# Side-chain swaps in a minibinder against a rhodanese-like protein

The starting design is a 94-residue minibinder that sets three β-strands against a rhodanese-like domain-containing protein from a Latescibacteria bacterium. All structures here are computed, and every change in binding is a prediction rather than a measurement.

Target: MSNFLKMGILVAFSSLLSIGSLSFQNTDHLFHSKDIQPISLQAARWFFDQQGVVFLDARSHREYAIGHIPRAINLSISNFEKQKTVLLNIPLSATIIVYCSGATCQSSLKIAEWTKDYLGDHRNVYVFLEGFPAWEKAKFPIEKSNQ

Starting design: MEKIKELAKKIKEEIKKINPNYKVNIEILLEILSEINGESEAKPIDSGVFVKPYEEDGIKYYNIAILALFEDEDGNKYIDVYQKSYKVEDLDEQ

Here is the predicted structure of the unmutated complex.
């Protein structure tokens, strides 16, 4: 493993985490719509790097444990009513992005609708329809639950 | 054209929040935005503009990101992003 690769990773990480620049990109003023809009893979990747963005994983707990978008909250259809109060910890200005197992997974739209119903129509809630398979295929960052 | 000029105005406003004394060369901005707009097959309906300063190897940059709500030929709406980084000195052609 080359020292150049290690140094490149550390520099990129430091640049992305610059304290002065990381304090402020508020997205709560984007797109005023009652409809839940889908976002592209590249938009999901861009949101991932921003402050005040929360991903919701609508997949099963098992799928989530095996691998998920870093810092995503698992909130499936089967556990929504029991677990939905976790959403109250999401800051009012945060953008919420819901994803599941790909374009044919209806759970992401359902969870996004229920989240908006629970938190209020004014909340920024989007769906990442291509879901975890597209994220994984793009080799974007992945987190696993501790076993 | 009118949407390109509106985007350029939004970018100037965002840069002004970061650096109030900085004068942006509007002709460079319009050229940049024409390149970005020409790469999209969908027609943008609305947009948000974000500017993030950063420094790499002693060189200062602005990352300019444009999030837009697009509508394709079938009427499907989606949000996409265009982003690119520019050297601060290249945008300040005083």
């Amino acid at each position: 493993m080359s020292n150049f690769l290690k140094m490149g990773i550390l520099v990129a990480f430091s640049s992305l985490l610059s304290i002065g620049s990381l304090s402020f990109q508020n997205t709560d003023h984007l797109f005023h719509s009652k409809d839940i809009q889908p976002i592209s893979l590249q938009a999901a990747r861009w949101f991932f790097d921003q402050q005040g963005v929360v991903f919701l994983d609508a997949r099963s707990h098992r799928e989530y444990a095996i691998g998920h978008i870093p810092r995503a909250i698992n909130l499936s259809i089967s556990n929504f009513e029991k677990q939905k109060t976790v959403l109250l910890n999401i800051p009012l200005s945060a953008t919420i992005i819901v994803y599941c197992s790909g374009a044919t997974c209806q759970s992401s739209l359902k969870i996004a609708e229920w989240t908006k119903d629970y938190l209020g129509d004014h909340r920024n809630v989007y769906v990442f329809l291509e879901g975890f398979p597209a994220w994984e295929k793009a080799k974007f960052p992945i987190e696993k639950s501790n076993q | 054209m009118e949407k390109i000029k509106e985007l350029a105005k939004k970018i100037k406003e965002e840069i002004k929040k970061i650096n109030p004394n900085y004068k942006v060369n509007i002709e460079i901005l319009l050229e940049i935005l024409s390149e970005i707009n020409g790469e999209s097959e969908a027609k943008p309906i609305d947009s948000g503009v974000f500017v993030k300063p950063y420094e790499e190897d002693g060189i200062k940059y602005y990352n300019i990101a444009i999030l837009a709500l697009f509508e394709d030929e079938d009427g499907n709406k989606y949000i996409d992003v265009y982003q690119k980084s520019y050297k601060v000195e290249d945008l300040d052609e005083q």

On binder strand 1, D46 rests against target F31, F50 touches target Q25, T27, L30 and W46, and the V51 backbone hydrogen-bonds to target Q25. On strand 2, A65 meets target W46, L67 meets target F31, W46 and F47, and L69 meets target F31 and Q37.

On strand 3, I79 lies against target F31, Q37, I39 and Y126 and forms backbone hydrogen bonds with target P38 and S40. Binder D80 also hydrogen-bonds to S40, while V81 sits on target Q42, A43 and W46.

Each mutant is made from the baseline, the leading design at that point, and compared with it. Swaps always refer to binder residues.

## G48A, F50L, Y78F

This mutant is less likely to bind, by the model, and has no reliable placement on the target. G48 and Y78 only graze target L30 and P38, respectively, so losing the broad aromatic contact of F50 is a plausible cause, though untested alone.

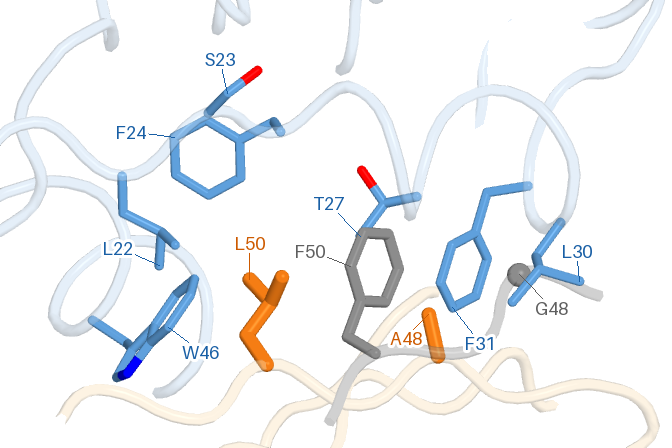
F50L and G48A near target L30, F31 and W46, with old side chains in gray, new ones in orange and target residues in blue. Throughout, dashed lines are the polar contacts of just the one model drawn; the description keeps to bonds found in a majority of the models.

## F50Y, A65T, L67K

These swaps are expected to reduce affinity sharply, and no dependable complex emerges. All three add polar groups at positions touching target W46. L67K is especially suspect, since it brings a charge to where leucine lies among aromatic rings.

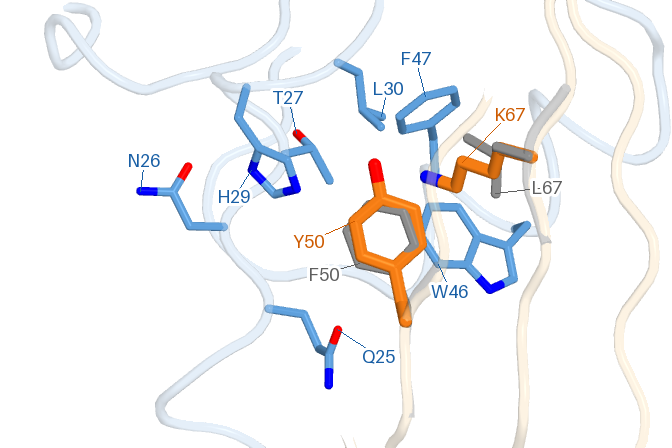
F50Y and L67K laid onto the baseline pose, near target L30, W46 and F47.

## P44A

P44A comes out ahead in the prediction and becomes the baseline. Neither residue at this strand 1 position keeps a contact with the target, but the binder shifts, bringing L67 against target L30 and K77 against target Q37. The benefit is probably indirect, perhaps because alanine frees the backbone from proline's ring.

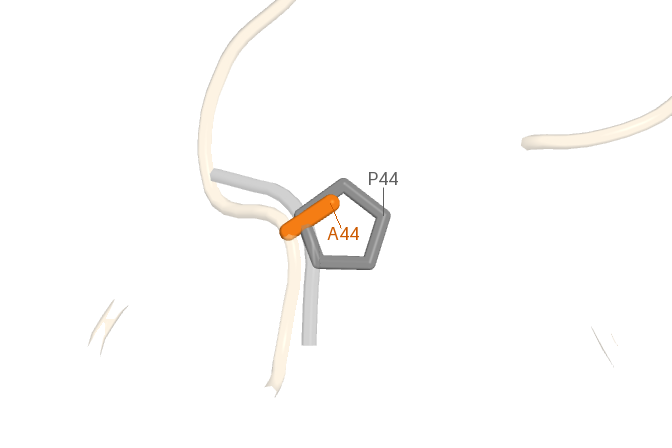
P44A, with no target residue near enough to draw.

## D46P, S47I, V81P

This combination is strongly disfavored by the calculation, which cannot place it with confidence. D46 and, lightly, S47 touch target F31 in the baseline, while V81 covers target Q42, A43 and W46. Proline lacks a backbone NH, so adding it to strands 1 and 3 may disrupt the sheet.

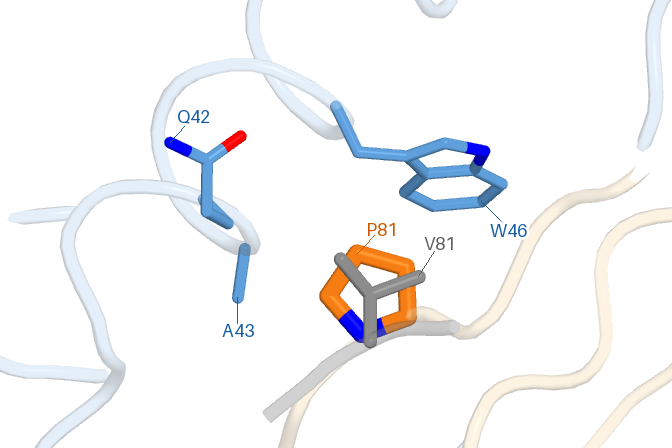
V81P laid onto the baseline pose, beside target Q42, A43 and W46.

## A44K, S47G, D92E

The mutant comes out behind in the prediction. Positions 44 and 92 make no lasting target contact, and G47 only brushes target L30 and F31. As the binder shifts, Y78 gains target P38, but L69 and K77 lose target Q37. Glycine may loosen strand 1, although the swaps cannot be separated.

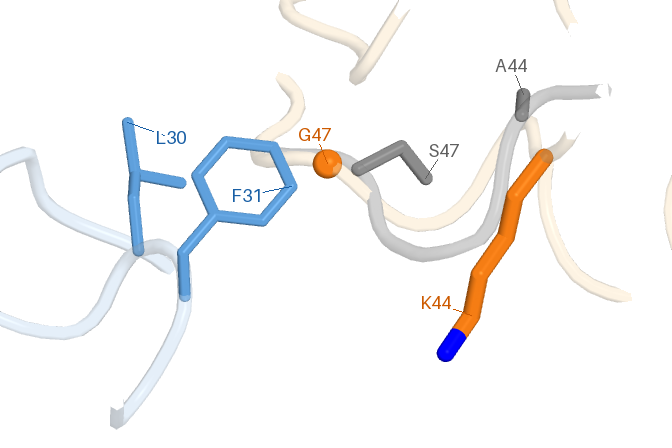
S47G and A44K near target L30 and F31, with the old binder laid onto the new pose.

## D80N

D80N is expected to reduce affinity. Asparagine keeps the hydrogen bond to target S40, yet the binder moves, parting F50 from target Q25 and K77 from target Q37. The negative charge may matter, but the local contacts do not show why.

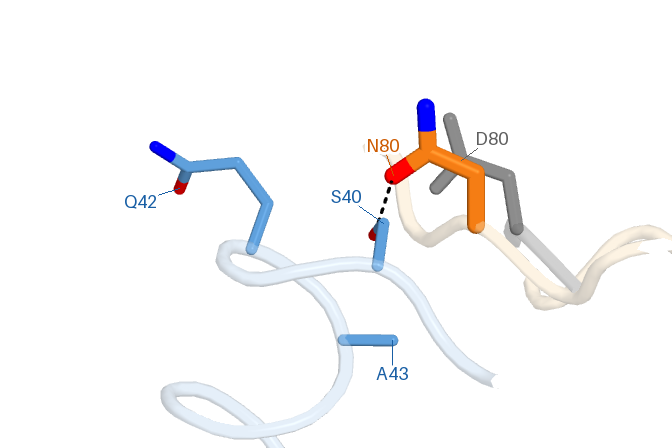
D80N beside target S40, Q42 and A43.

## L69I

By the model, L69I is less likely to bind. Isoleucine still meets target F31 but no longer reaches target Q37, and the F50 and K77 contacts lost with D80N disappear here too. Branching nearer the backbone apparently fits this site less well, despite equal size and similar hydrophobicity.

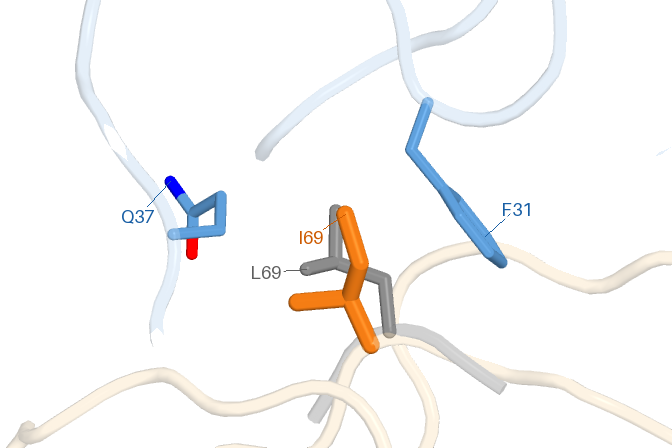
L69I near target F31 and Q37, with the old binder laid onto the new pose.

## A65F

The calculation strongly disfavors A65F and finds no trustworthy binding arrangement. The alanine methyl already touches target W46, so a phenyl ring probably has no room there.

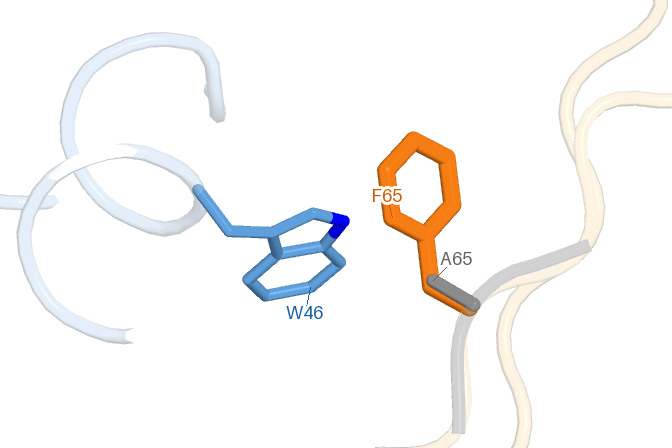
A65F laid onto the baseline pose, next to target W46.

## G48K, N76K, V81A

Together these swaps are expected to enhance affinity, and all three enter the baseline. Where glycine only skimmed target L30 and F31, K48 lies against both, presumably using the hydrocarbon part of its side chain. A81 keeps target A43 but gives up Q42 and W46, while position 76 has no stable contact before or after.

In the shifted pose, Y78 gains target P38, F50 loses target T27, and L69 and K77 lose target Q37. Those lost contacts thus appear dispensable. K48 is an attractive explanation for the gain, but is not tested alone.

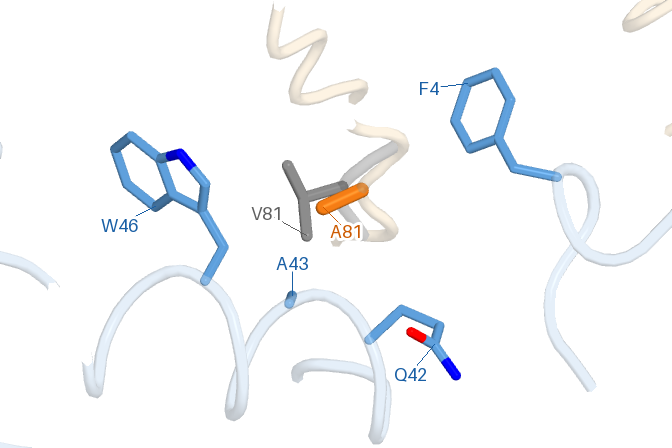
V81A near target Q42, A43 and W46, with the old binder laid onto the new pose.

## L69G, D80S, K84M

This mutant falls far behind in the prediction and adopts a different pose. G69 loses target F31 and only grazes target L22 and L30. S80 retains the hydrogen bond to target S40 but loses aspartate's close fit against S40 and F4. Position 84 stays out of contact. Removing the leucine may leave a hydrophobic gap.

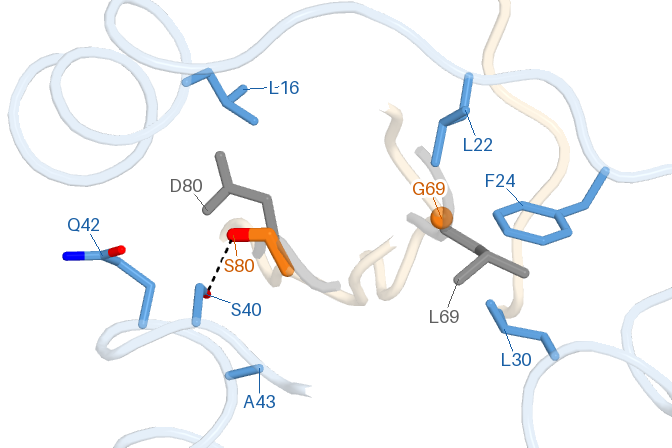
D80S and L69G with target L22, L30 and S40, the old binder laid onto the new pose.

## A42M, A68L, A81S

The model makes this mutant much less likely to bind. In a binder loop, M42 loses alanine's faint contact with target N3, while position 68 still only brushes target F31. S81 stays on target A43 and adds a hydrogen bond to the target Q42 backbone. The pose shifts, but these modest contact changes do not explain so large a loss.

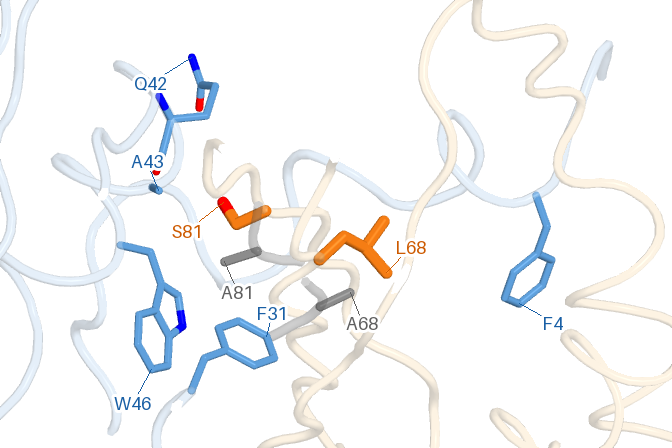
A81S and A68L near target F31, Q42 and A43.

## E35Y, K48I, I79W

A large drop in affinity is expected from these swaps, and the pose becomes uncertain. E35, on binder helix 2, hardly reaches target M7, whereas K48 covers target L30 and F31. I79 fits among target F31, I39 and Y126, where tryptophan could crowd the site and disturb the backbone pairing.

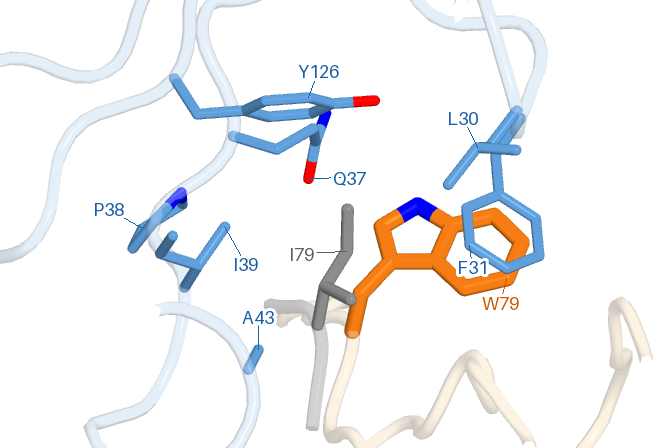
I79W laid onto the baseline pose, among target F31, P38, I39 and Y126.

## L67F, L69G, A81V

This set is heavily disfavored by the calculation, leaving no credible pose. Valine at 81, over target A43, was tolerated earlier, so suspicion falls on the leucines. F67 may be too bulky among target F31, W46 and F47, and G69 removes a side chain that covers F31.

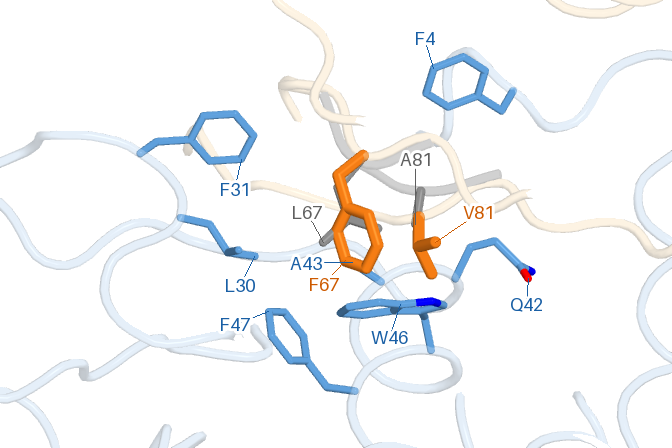
L67F and A81V laid onto the baseline pose, near target F31, A43, W46 and F47.

## I32L, Y78W, D92E

This mutant is more likely to bind, by the model, and becomes the baseline. Positions 32, on helix 2, and 92, in a loop, make no persistent target contact. The pose shifts, and W78 stays against target P38 while losing tyrosine's hydrogen bond to target N3. A broader ring may suit proline's nonpolar face, though the credit cannot be assigned to one swap.

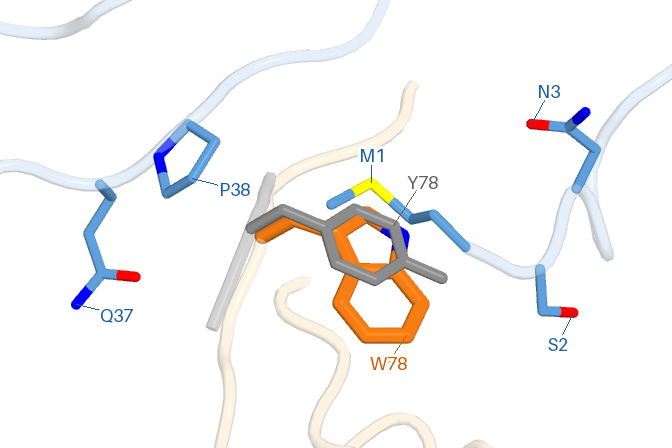
Y78W beside target N3, Q37 and P38.

## K48S, F50M, K52Y

These strand 1 swaps come out far behind in the prediction. S48 trades target F31 for T27 and a hydrogen bond to the target N26 backbone. M50 keeps target W46 but exchanges L30 for T27, and Y52 reaches target I19 where lysine grazed target D49.

Binder D46 and S47 gain hydrogen bonds to target H29, but D46 and L69 leave target F31, and I79 leaves target Y126. The new polar contacts seem a poor exchange for coverage of these aromatic rings.

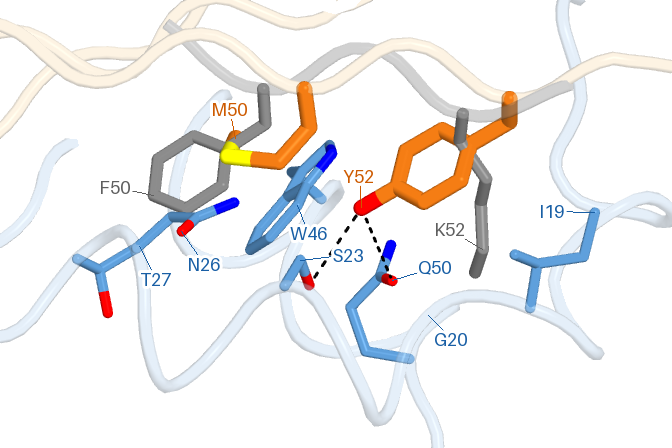
F50M and K52Y near target I19, T27 and W46.

## I36W, K48V, F50S

The mutant is expected to have reduced affinity. Position 36, on helix 2, remains off the interface. In the shifted pose, V48 keeps target F31, S50 scarcely reaches target W46, and both lose target L30. The shorter side chains probably leave this hydrophobic patch underfilled.

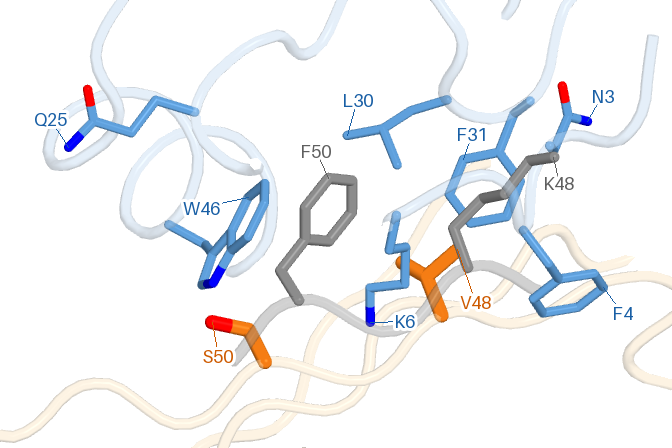
K48V and F50S near target L30, F31 and W46.

## The resulting design

The best design carries I32L, P44A, G48K, N76K, Y78W, V81A and D92E. It comes out far ahead of the start in the prediction, and its interface is modelled with confidence.

Final sequence: MEKIKELAKKIKEEIKKINPNYKVNIEILLELLSEINGESEAKAIDSKVFVKPYEEDGIKYYNIAILALFEDEDGKKWIDAYQKSYKVEDLEEQ

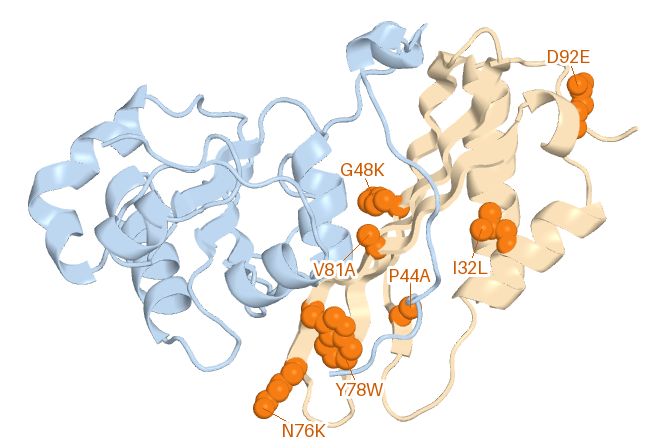
The final complex, with the target in pale blue, the binder in pale orange and side chains that differ from the start as orange spheres.

## What the predictions favor

The predictions favor close nonpolar coverage of target L30, F31, W46 and F47. The binder supplies this with the long side chain of K48, the ring of F50, a small A65, and leucines at 67 and 69, with D46 also resting on target F31.

On strand 3, the favored arrangement keeps I79 against target F31, I39 and Y126, with its backbone paired to target P38 and S40. Around it, binder W78 covers target P38, aspartate at 80 hydrogen-bonds to target S40, and a small nonpolar residue at 81 meets target A43.

Single swaps argue against proline at binder position 44, a bulky ring at 65, isoleucine at 69 and asparagine at 80. Less directly, combined swaps caution against new prolines in the strands, charge at 67, larger rings at 67 or 79, and smaller side chains at 48, 50 or 69. Added hydrogen bonds are not predicted to make up for lost hydrophobic coverage.